# Designing a minibinder for a Peptidase M15A C-terminal domain-containing protein

Target sequence: MPHKISQHFHRIEFACNCGCGFDTVDVDTLAILEAARTHFGRPVVVNSGCRCPEYTAKVGGAPNSQHTLGRAADIRVQGVEPDEVYDWLAANFPATSLGRYQTFTHVDTRTHGPARW

Starting binder sequence: NFAKRFKEAISKQLDDEDDYDPEEERAFFESFITKLVDAVAYGFSVKNLLKKYGLTDLSDEDYRRFEKAAKSLKEEPIDIDEAYRIFDEVLQ

A model of the two together, with the target as the first chain:
């Protein structure tokens, strides 16, 4: 059953897309997503959160992806361009790792970053 | 109508007395539709996903229609209004 794990997010939003139940998103990652939600004033869509190893392999993801650790989320902010989301996060969370994509922004809290792409 | 059924299922489960916000519901729906499209694309159970979101009283034919409709969504980002329209057509 869905339940809120923060002001704007429910745990099920971070569950692995394969349906296995892996949903233990990192608290620091969640806090960053809440900060983005507050700043932009618009809903944040979580396209992908946790990814179990089996799902990661099927979608061609790296075995050591931060999604397999529950430390990553791929997000959009409704009505805000992905580049604007990326740029704001880069400026305000300098230790956070970020990936720039055409339709979403990748955010993760890897312990030996930041990585930027 | 899919939109109505989805809202009813989610409202009962979320017990959303203090924080109901239609814009947050749309974002939640978009996240759900993204997961549904991924489940179909990569061969994961649509039925299990729908059940996790509280959509449990669907016939086997309804699950098949959902799966077929999800396969027809090709745009990224997904057009949420188009997704609602497609699902409404298959669940009426």

All structures here are computed, not measured, as is every verdict on whether an edit strengthens, weakens or preserves binding.

## Alanine in place of Leu14, tyrosine in place of Phe28, arginine in place of Ser31

Binder Leu14 lies in the first helix, Phe28 and Ser31 in the second. Their partners are unknown because the starting design has no reliable placement on the target. This variant is a poorer predicted binder. Its placement is also uncertain, so contacts offer no explanation.

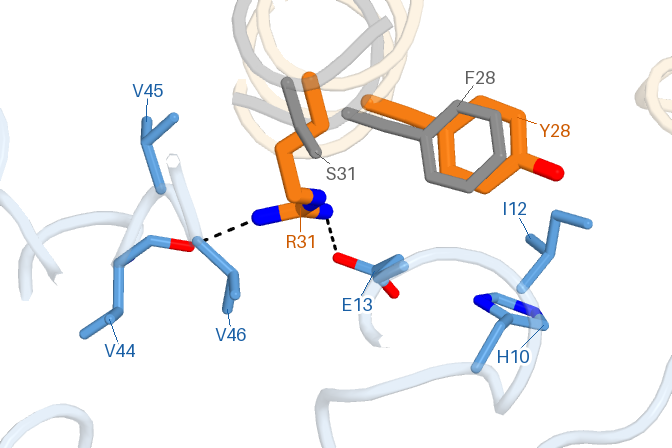
Arg31 and Tyr28 near target His10, Ile12, Glu13 and Val44 to Val46, with old side chains gray, new ones orange and target residues blue. These views use one predicted model apiece and draw its polar contacts as dashes; the description keeps to bonds found in a majority of the models.

## Valine in place of Arg26

Binder Arg26, in the second helix, likewise has no assignable partner. Trading its charge for a small hydrophobic group is predicted to be neutral. The pose stays unresolved, and the starting design remains the baseline.

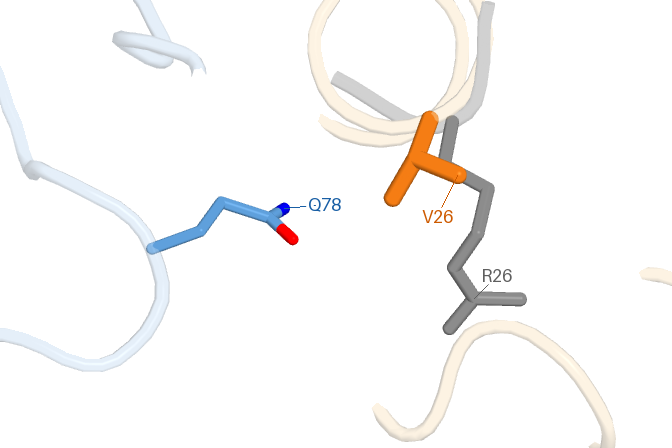
Valine in place of Arg26, near target Gln78.

## Proline in place of Ala27

The neighboring binder residue, Ala27, also lacks dependable contacts. Computed binding goes down. No trustworthy pose emerges, but proline cannot donate a backbone hydrogen bond and may disturb the second helix.

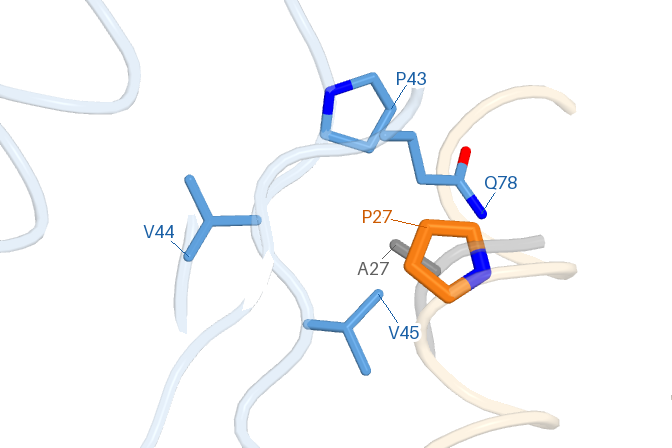
Proline in place of Ala27, near target Pro43, Val45 and Gln78.

## Methionine in place of Phe32

Binder Phe32 sits further along that helix, its partners unknown. The edit is computed to be favorable, and this variant becomes the baseline. A credible pose appears, with Met32 against target Ile12 and Glu13. A flexible hydrophobic chain probably fits there more easily than a rigid ring.

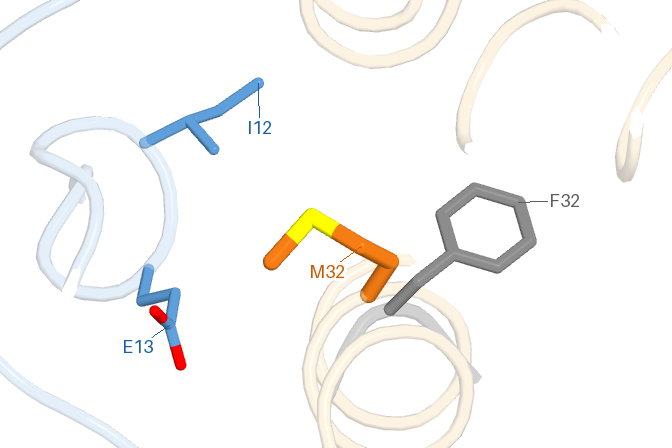
Methionine in place of Phe32, beside target Ile12 and Glu13.

## Isoleucine in place of Thr34, arginine in place of Lys52

Binder Thr34, in the second helix, rests on target Asn47, while Lys52, in the third, lies against target Ile12. Computed binding goes up sharply, and both edits are kept.

Ile34 stays on Asn47, and Arg52 forms a salt bridge with target Asp23. Binder Asp38 gains a hydrogen bond to target Tyr55, and binder Tyr42 meets target Lys58. The charge pairing may help, though neither edit can be credited alone.

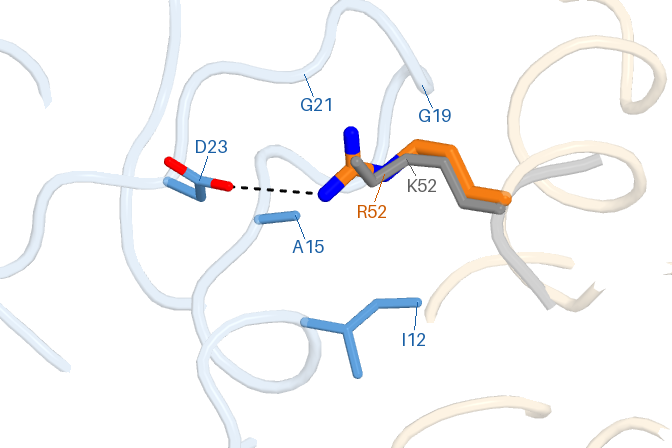
Arginine in place of Lys52, with target Ile12 and Asp23.

## Histidine in place of Gln13, phenylalanine in place of Ala41

In the binder's first helix, Gln13 touches target Pro2; Ala41, in the second, has no consistent partner. The pair is predicted to be deleterious. His13 covers target Met1 and Pro2, and binder Asp19 pairs with target Lys4, but Phe41 finds nothing. Binder Met32 leaves target Ile12 and Glu13, a loss that may outweigh the gains.

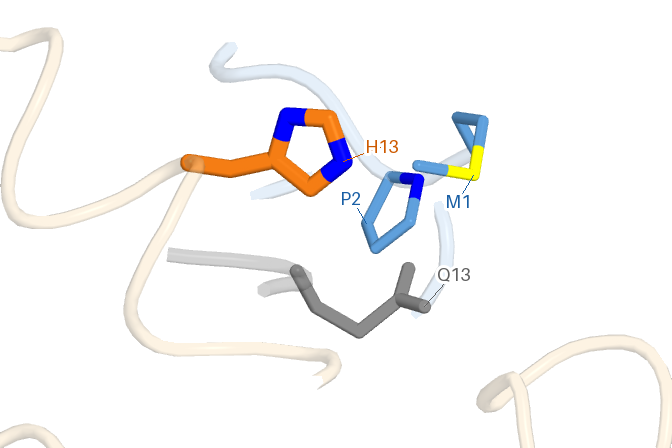
Histidine in place of Gln13 near target Met1 and Pro2, with the old binder superimposed on the new pose.

## Aspartate in place of Glu23, phenylalanine in place of Ala41, asparagine in place of Glu76

Binder Glu23, in the second helix, forms a salt bridge with target Arg42. Ala41 is unengaged, and Glu76, in a loop, packs and hydrogen-bonds with target Thr103. Together the edits are computed to be unfavorable.

Asp23 touches target Pro43 instead, Asn76 only grazes target Arg76 and Thr103, and Phe41 remains unpartnered. Binder Arg52 trades its salt bridge for a hydrogen bond to the target's Cys20 backbone. The shortened side chains may lack the necessary reach.

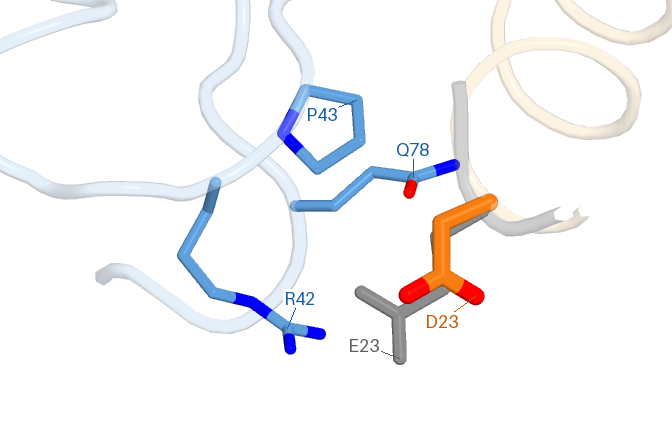
Aspartate in place of Glu23, near target Arg42 and Pro43.

## Phenylalanine in place of Ala41

Now only binder Ala41 changes, a residue with no lasting target contact. The result is a poorer predicted binder. The ring gains no partner, and binder Glu30 loses its salt bridge to target Arg76. The bulk perhaps shifts the helix, and could have contributed to both preceding results.

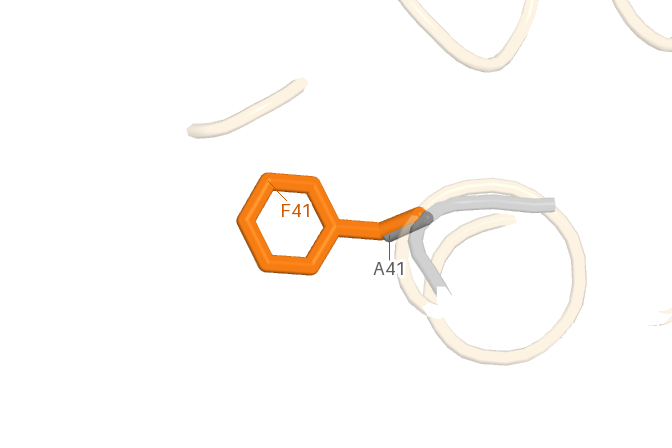
Phenylalanine in place of Ala41, with no target residue close enough to draw.

## Lysine in place of Ile34

Binder Ile34 leans on target Asn47. This edit is predicted to be beneficial and joins the baseline. Lys34 keeps that contact, binder Arg52 picks up target Ile12, and binder Glu76 loses its hydrogen bond to target Thr103. These shifts do not clearly explain the gain, though lysine's long stem and charged tip may suit a polar surface.

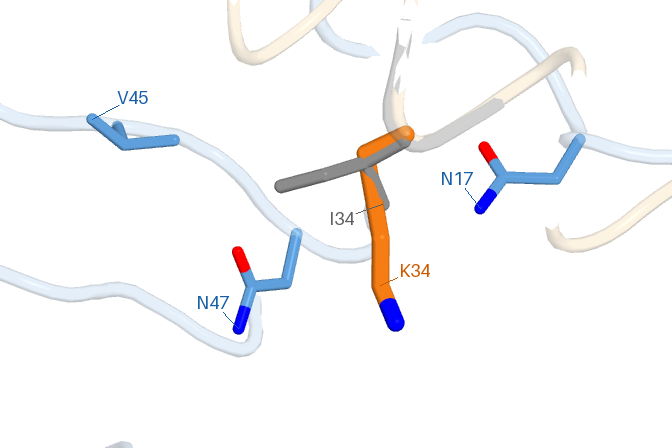
Lysine in place of Ile34, near target Asn17, Val45 and Asn47.

## Histidine in place of Gln13

In this baseline, binder Gln13 contacts target Met1. With histidine as the sole edit, computed binding drops steeply. His13 hydrogen-bonds through its backbone to target His10, binder Glu30 bonds to target Gln78, and binder Arg52 moves from target Ile12 to Gly21. The contacts leave so large a penalty unexplained, but both histidine variants fall below their baselines.

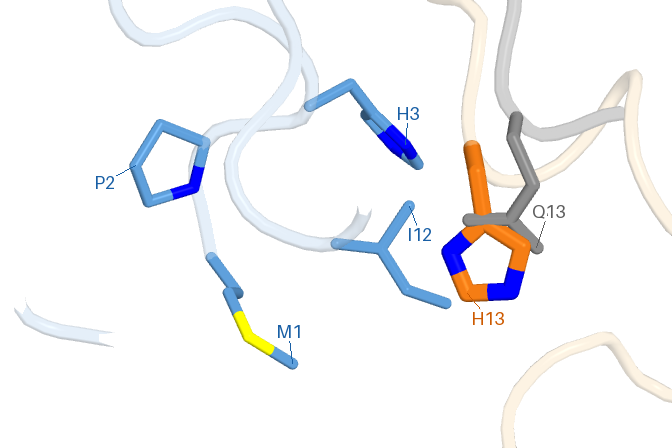
Histidine in place of Gln13, near target Met1, Pro2 and His3.

## Leucine in place of Asp18, serine in place of Asp21, threonine in place of Ser31

In the binder's first loop, Asp18 has no regular partner and Asp21 brushes target Arg37. Ser31 hydrogen-bonds to the backbone of target Val46. The variant is a better predicted binder, and all three edits carry forward.

Thr31 preserves the hydrogen bond and adds packing against target Glu13 and Val46, plausibly through its extra methyl group. Leu18 skims target His10, Ser21 is free, and binder Tyr20 gains a hydrogen bond to His10. Each edit's share is unknown.

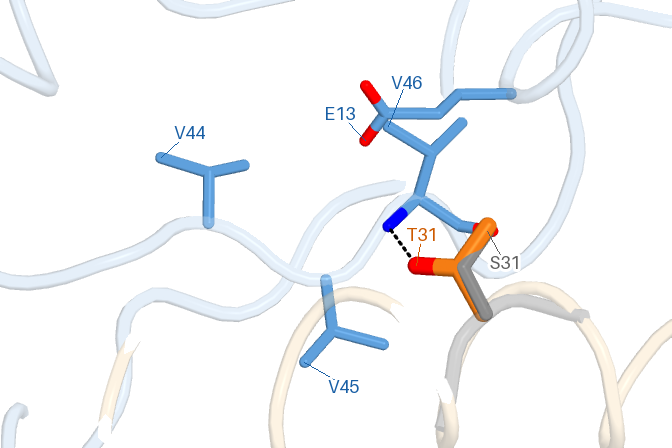
Threonine in place of Ser31, with target Glu13 and Val44 to Val46.

## Histidine in place of Lys34, phenylalanine in place of Leu49, arginine in place of Glu76

Binder Lys34 contacts target Asn47, Leu49 in the third helix covers target Gly19, and Glu76 meets target Thr103. The combination is computed to be highly unfavorable. His34 retains its partner, but Phe49 barely reaches target Asn17 to Gly19, and Arg76 scarcely meets Thr103. Binder Asn48 also leaves Gly19, suggesting that the ring sits poorly on this loop, though the blame cannot be divided.

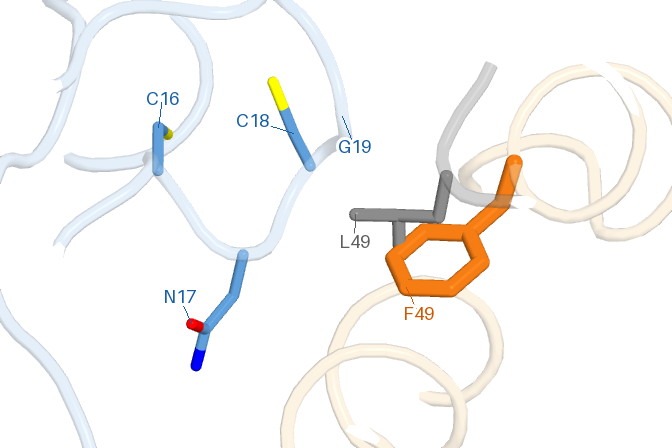
Phenylalanine in place of Leu49, beside target Cys16 to Gly19.

## Asparagine in place of Asp38, tyrosine in place of Ala39

On the binder's second helix, Asp38 packs and hydrogen-bonds with target Asn17, while Ala39 lightly touches target Asn17 and Cys18. This is a much poorer predicted binder, with no reliable pose left. Tyrosine may crowd the target's loop, or the lost charge may matter.

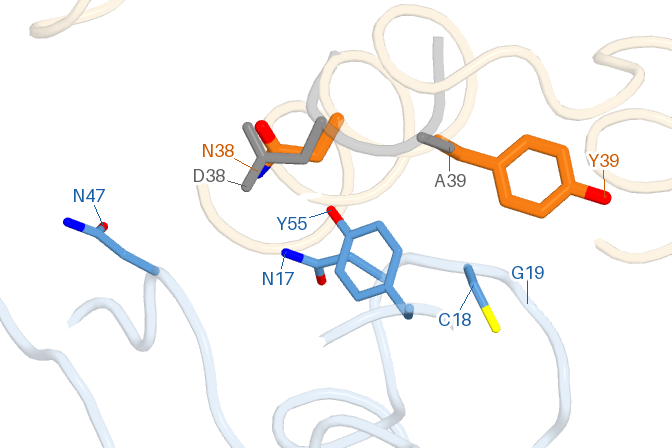
Asparagine in place of Asp38 and tyrosine in place of Ala39, near target Asn17, Cys18 and Tyr55.

## Glutamine in place of Tyr42

Binder Tyr42, late in the second helix, lies against Tyr55, Lys58 and Val59 of a target helix. The edit is predicted to be strongly deleterious. Gln42 has the same neighbors, so the difference probably lies in packing quality: a slim amide covers less nonpolar surface than an aromatic ring.

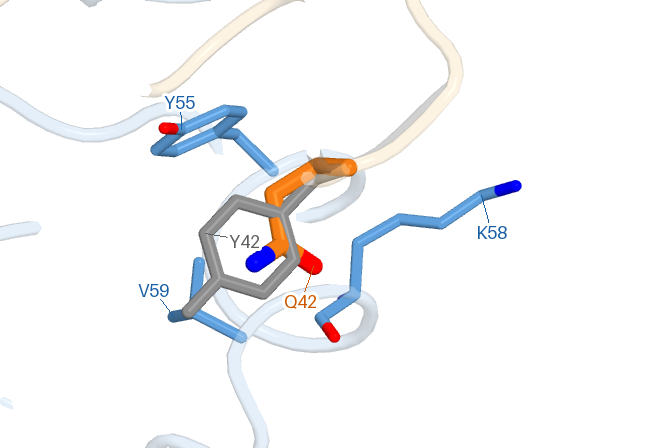
Glutamine in place of Tyr42, against target Tyr55, Lys58 and Val59.

## Glutamine in place of Thr31, asparagine in place of Lys34, aspartate in place of Pro77

Binder Thr31 engages target Glu13 and Val46, Lys34 touches target Asn47, and the loop residue Pro77 rests on target Arg76. Computed binding falls a long way. Gln31 keeps only Glu13, Asn34 makes marginal contact, and Asp77 disengages. Binder Met32 also loses both partners, hinting that the second helix no longer seats well.

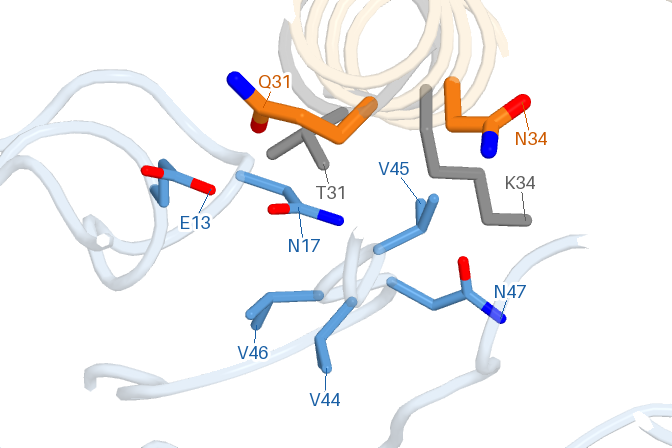
Glutamine in place of Thr31 and asparagine in place of Lys34, near target Glu13, Val46 and Asn47.

## Valine in place of Thr31, tryptophan in place of Tyr42

Binder Thr31 hydrogen-bonds to the target's Val46 backbone, and Tyr42 covers target Tyr55, Lys58 and Val59. These edits are computed to be unfavorable. Trp42 keeps those neighbors, while Val31 packs against target Glu13 and Val45 without the hydrogen bond. The missing hydroxyl is a plausible cause, but the larger ring may also carry a cost.

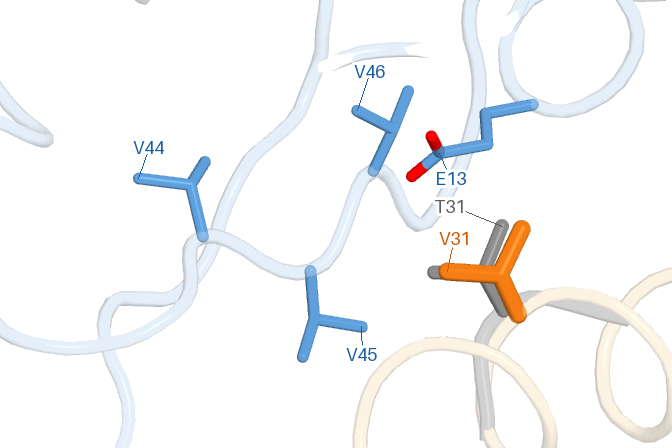
Valine in place of Thr31, with target Glu13, Val45 and Val46.

## Histidine in place of Leu14

Binder Leu14 sits against target His10. The variant is a far poorer predicted binder. His14 still touches His10 and adds target Pro2, so lost contacts are not the explanation. Leucine's hydrophobic bulk may fit better or stabilize the binder's first helix.

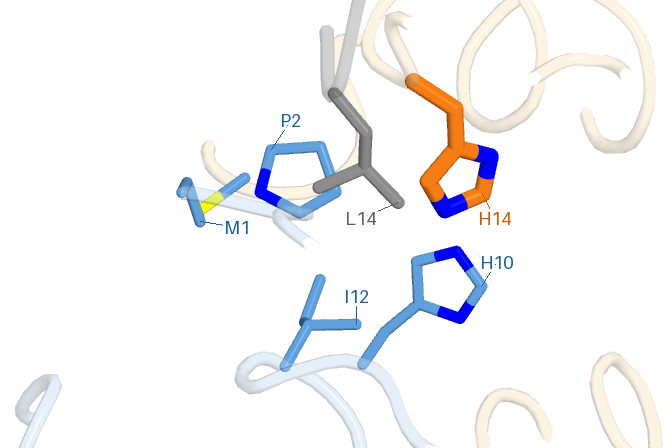
Histidine in place of Leu14, near target Pro2 and His10.

## Alanine in place of Leu14, arginine in place of Leu18, glycine in place of Asn48

Binder Leu14 packs against target His10, which Leu18 only brushes, and Asn48 in the third helix contacts target Gly19. The set is predicted to be severely deleterious. Ala14 and Gly48 lose their partners, Arg18 approaches the similarly charged target Lys4, and binder Met32 detaches. Lost packing and repulsion probably both contribute.

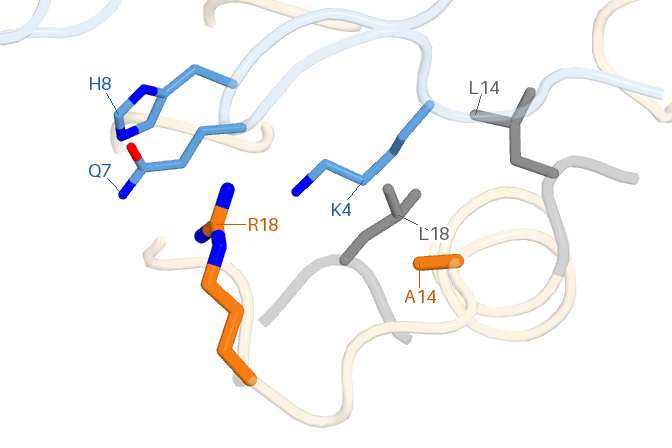
Alanine in place of Leu14 and arginine in place of Leu18 near target Lys4, Gln7 and His8, with the old binder superimposed on the new pose.

## Leucine in place of Ala27, tryptophan in place of Glu30, methionine in place of Leu49

Binder Ala27 fits against target Pro43 and Gln78. Glu30 touches target Val45 and forms a salt bridge with target Arg76, and Leu49 covers target Gly19. Computed binding goes down.

Leu27 adds target Val45 and Met49 adds target Asn17, but Trp30 gives up the salt bridge, and binder Thr31 loses its hydrogen bond. The extra bulk may lift the helix from the target's strand.

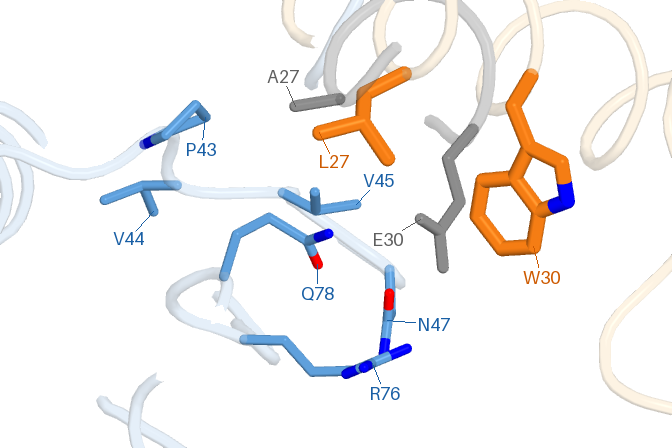
Leucine in place of Ala27 and tryptophan in place of Glu30, near target Pro43, Val45, Arg76 and Gln78.

## What the target wants from a binder

The best design carries Leu18, Ser21, Thr31, Met32, Lys34 and Arg52. It has a confidently modelled interface and is a much better predicted binder than the start.

Final binder sequence: NFAKRFKEAISKQLDDELDYSPEEERAFFETMIKKLVDAVAYGFSVKNLLKRYGLTDLSDEDYRRFEKAAKSLKEEPIDIDEAYRIFDEVLQ

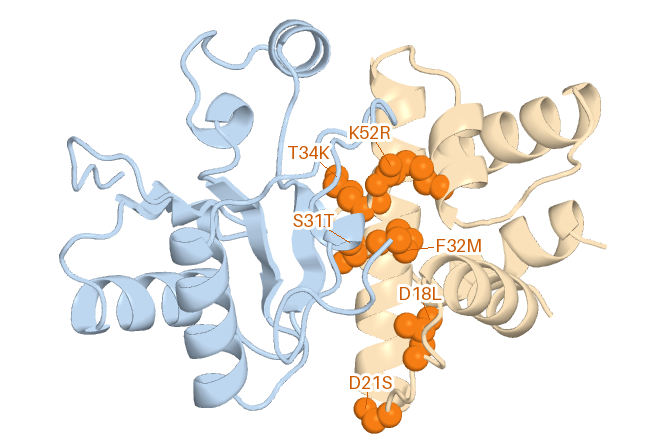
The final complex, with the target pale blue, the binder pale orange and side chains that differ from the start as orange spheres.

The predictions favor an interface built on the binder's second helix. Single edits support flexible methionine at 32 against target Ile12 and Glu13, lysine at 34 on target Asn47, and aromatic tyrosine at 42 over target Tyr55, Lys58 and Val59. In the first helix, they support leucine at 14 beside target His10 and glutamine at 13.

Less directly, combined edits favor threonine at 31, whose hydroxyl can bond to the target's Val46 backbone, aspartate at 38 for target Asn17, and glutamate at 30 for target Arg76. They also point to leucine at 49 over target Gly19, and small residues at 27 and 39. Binder Glu24, Lys35 and Phe44 meet target Arg37, Asn17 and Tyr55 respectively, but remain untested.

The predictions disfavor proline at 27, histidine at 13 or 14, phenylalanine at 41, glutamine at 42 and, tentatively, positive charge near target Lys4. Added bulk is best avoided where it might displace Met32 or break the hydrogen bond from Thr31.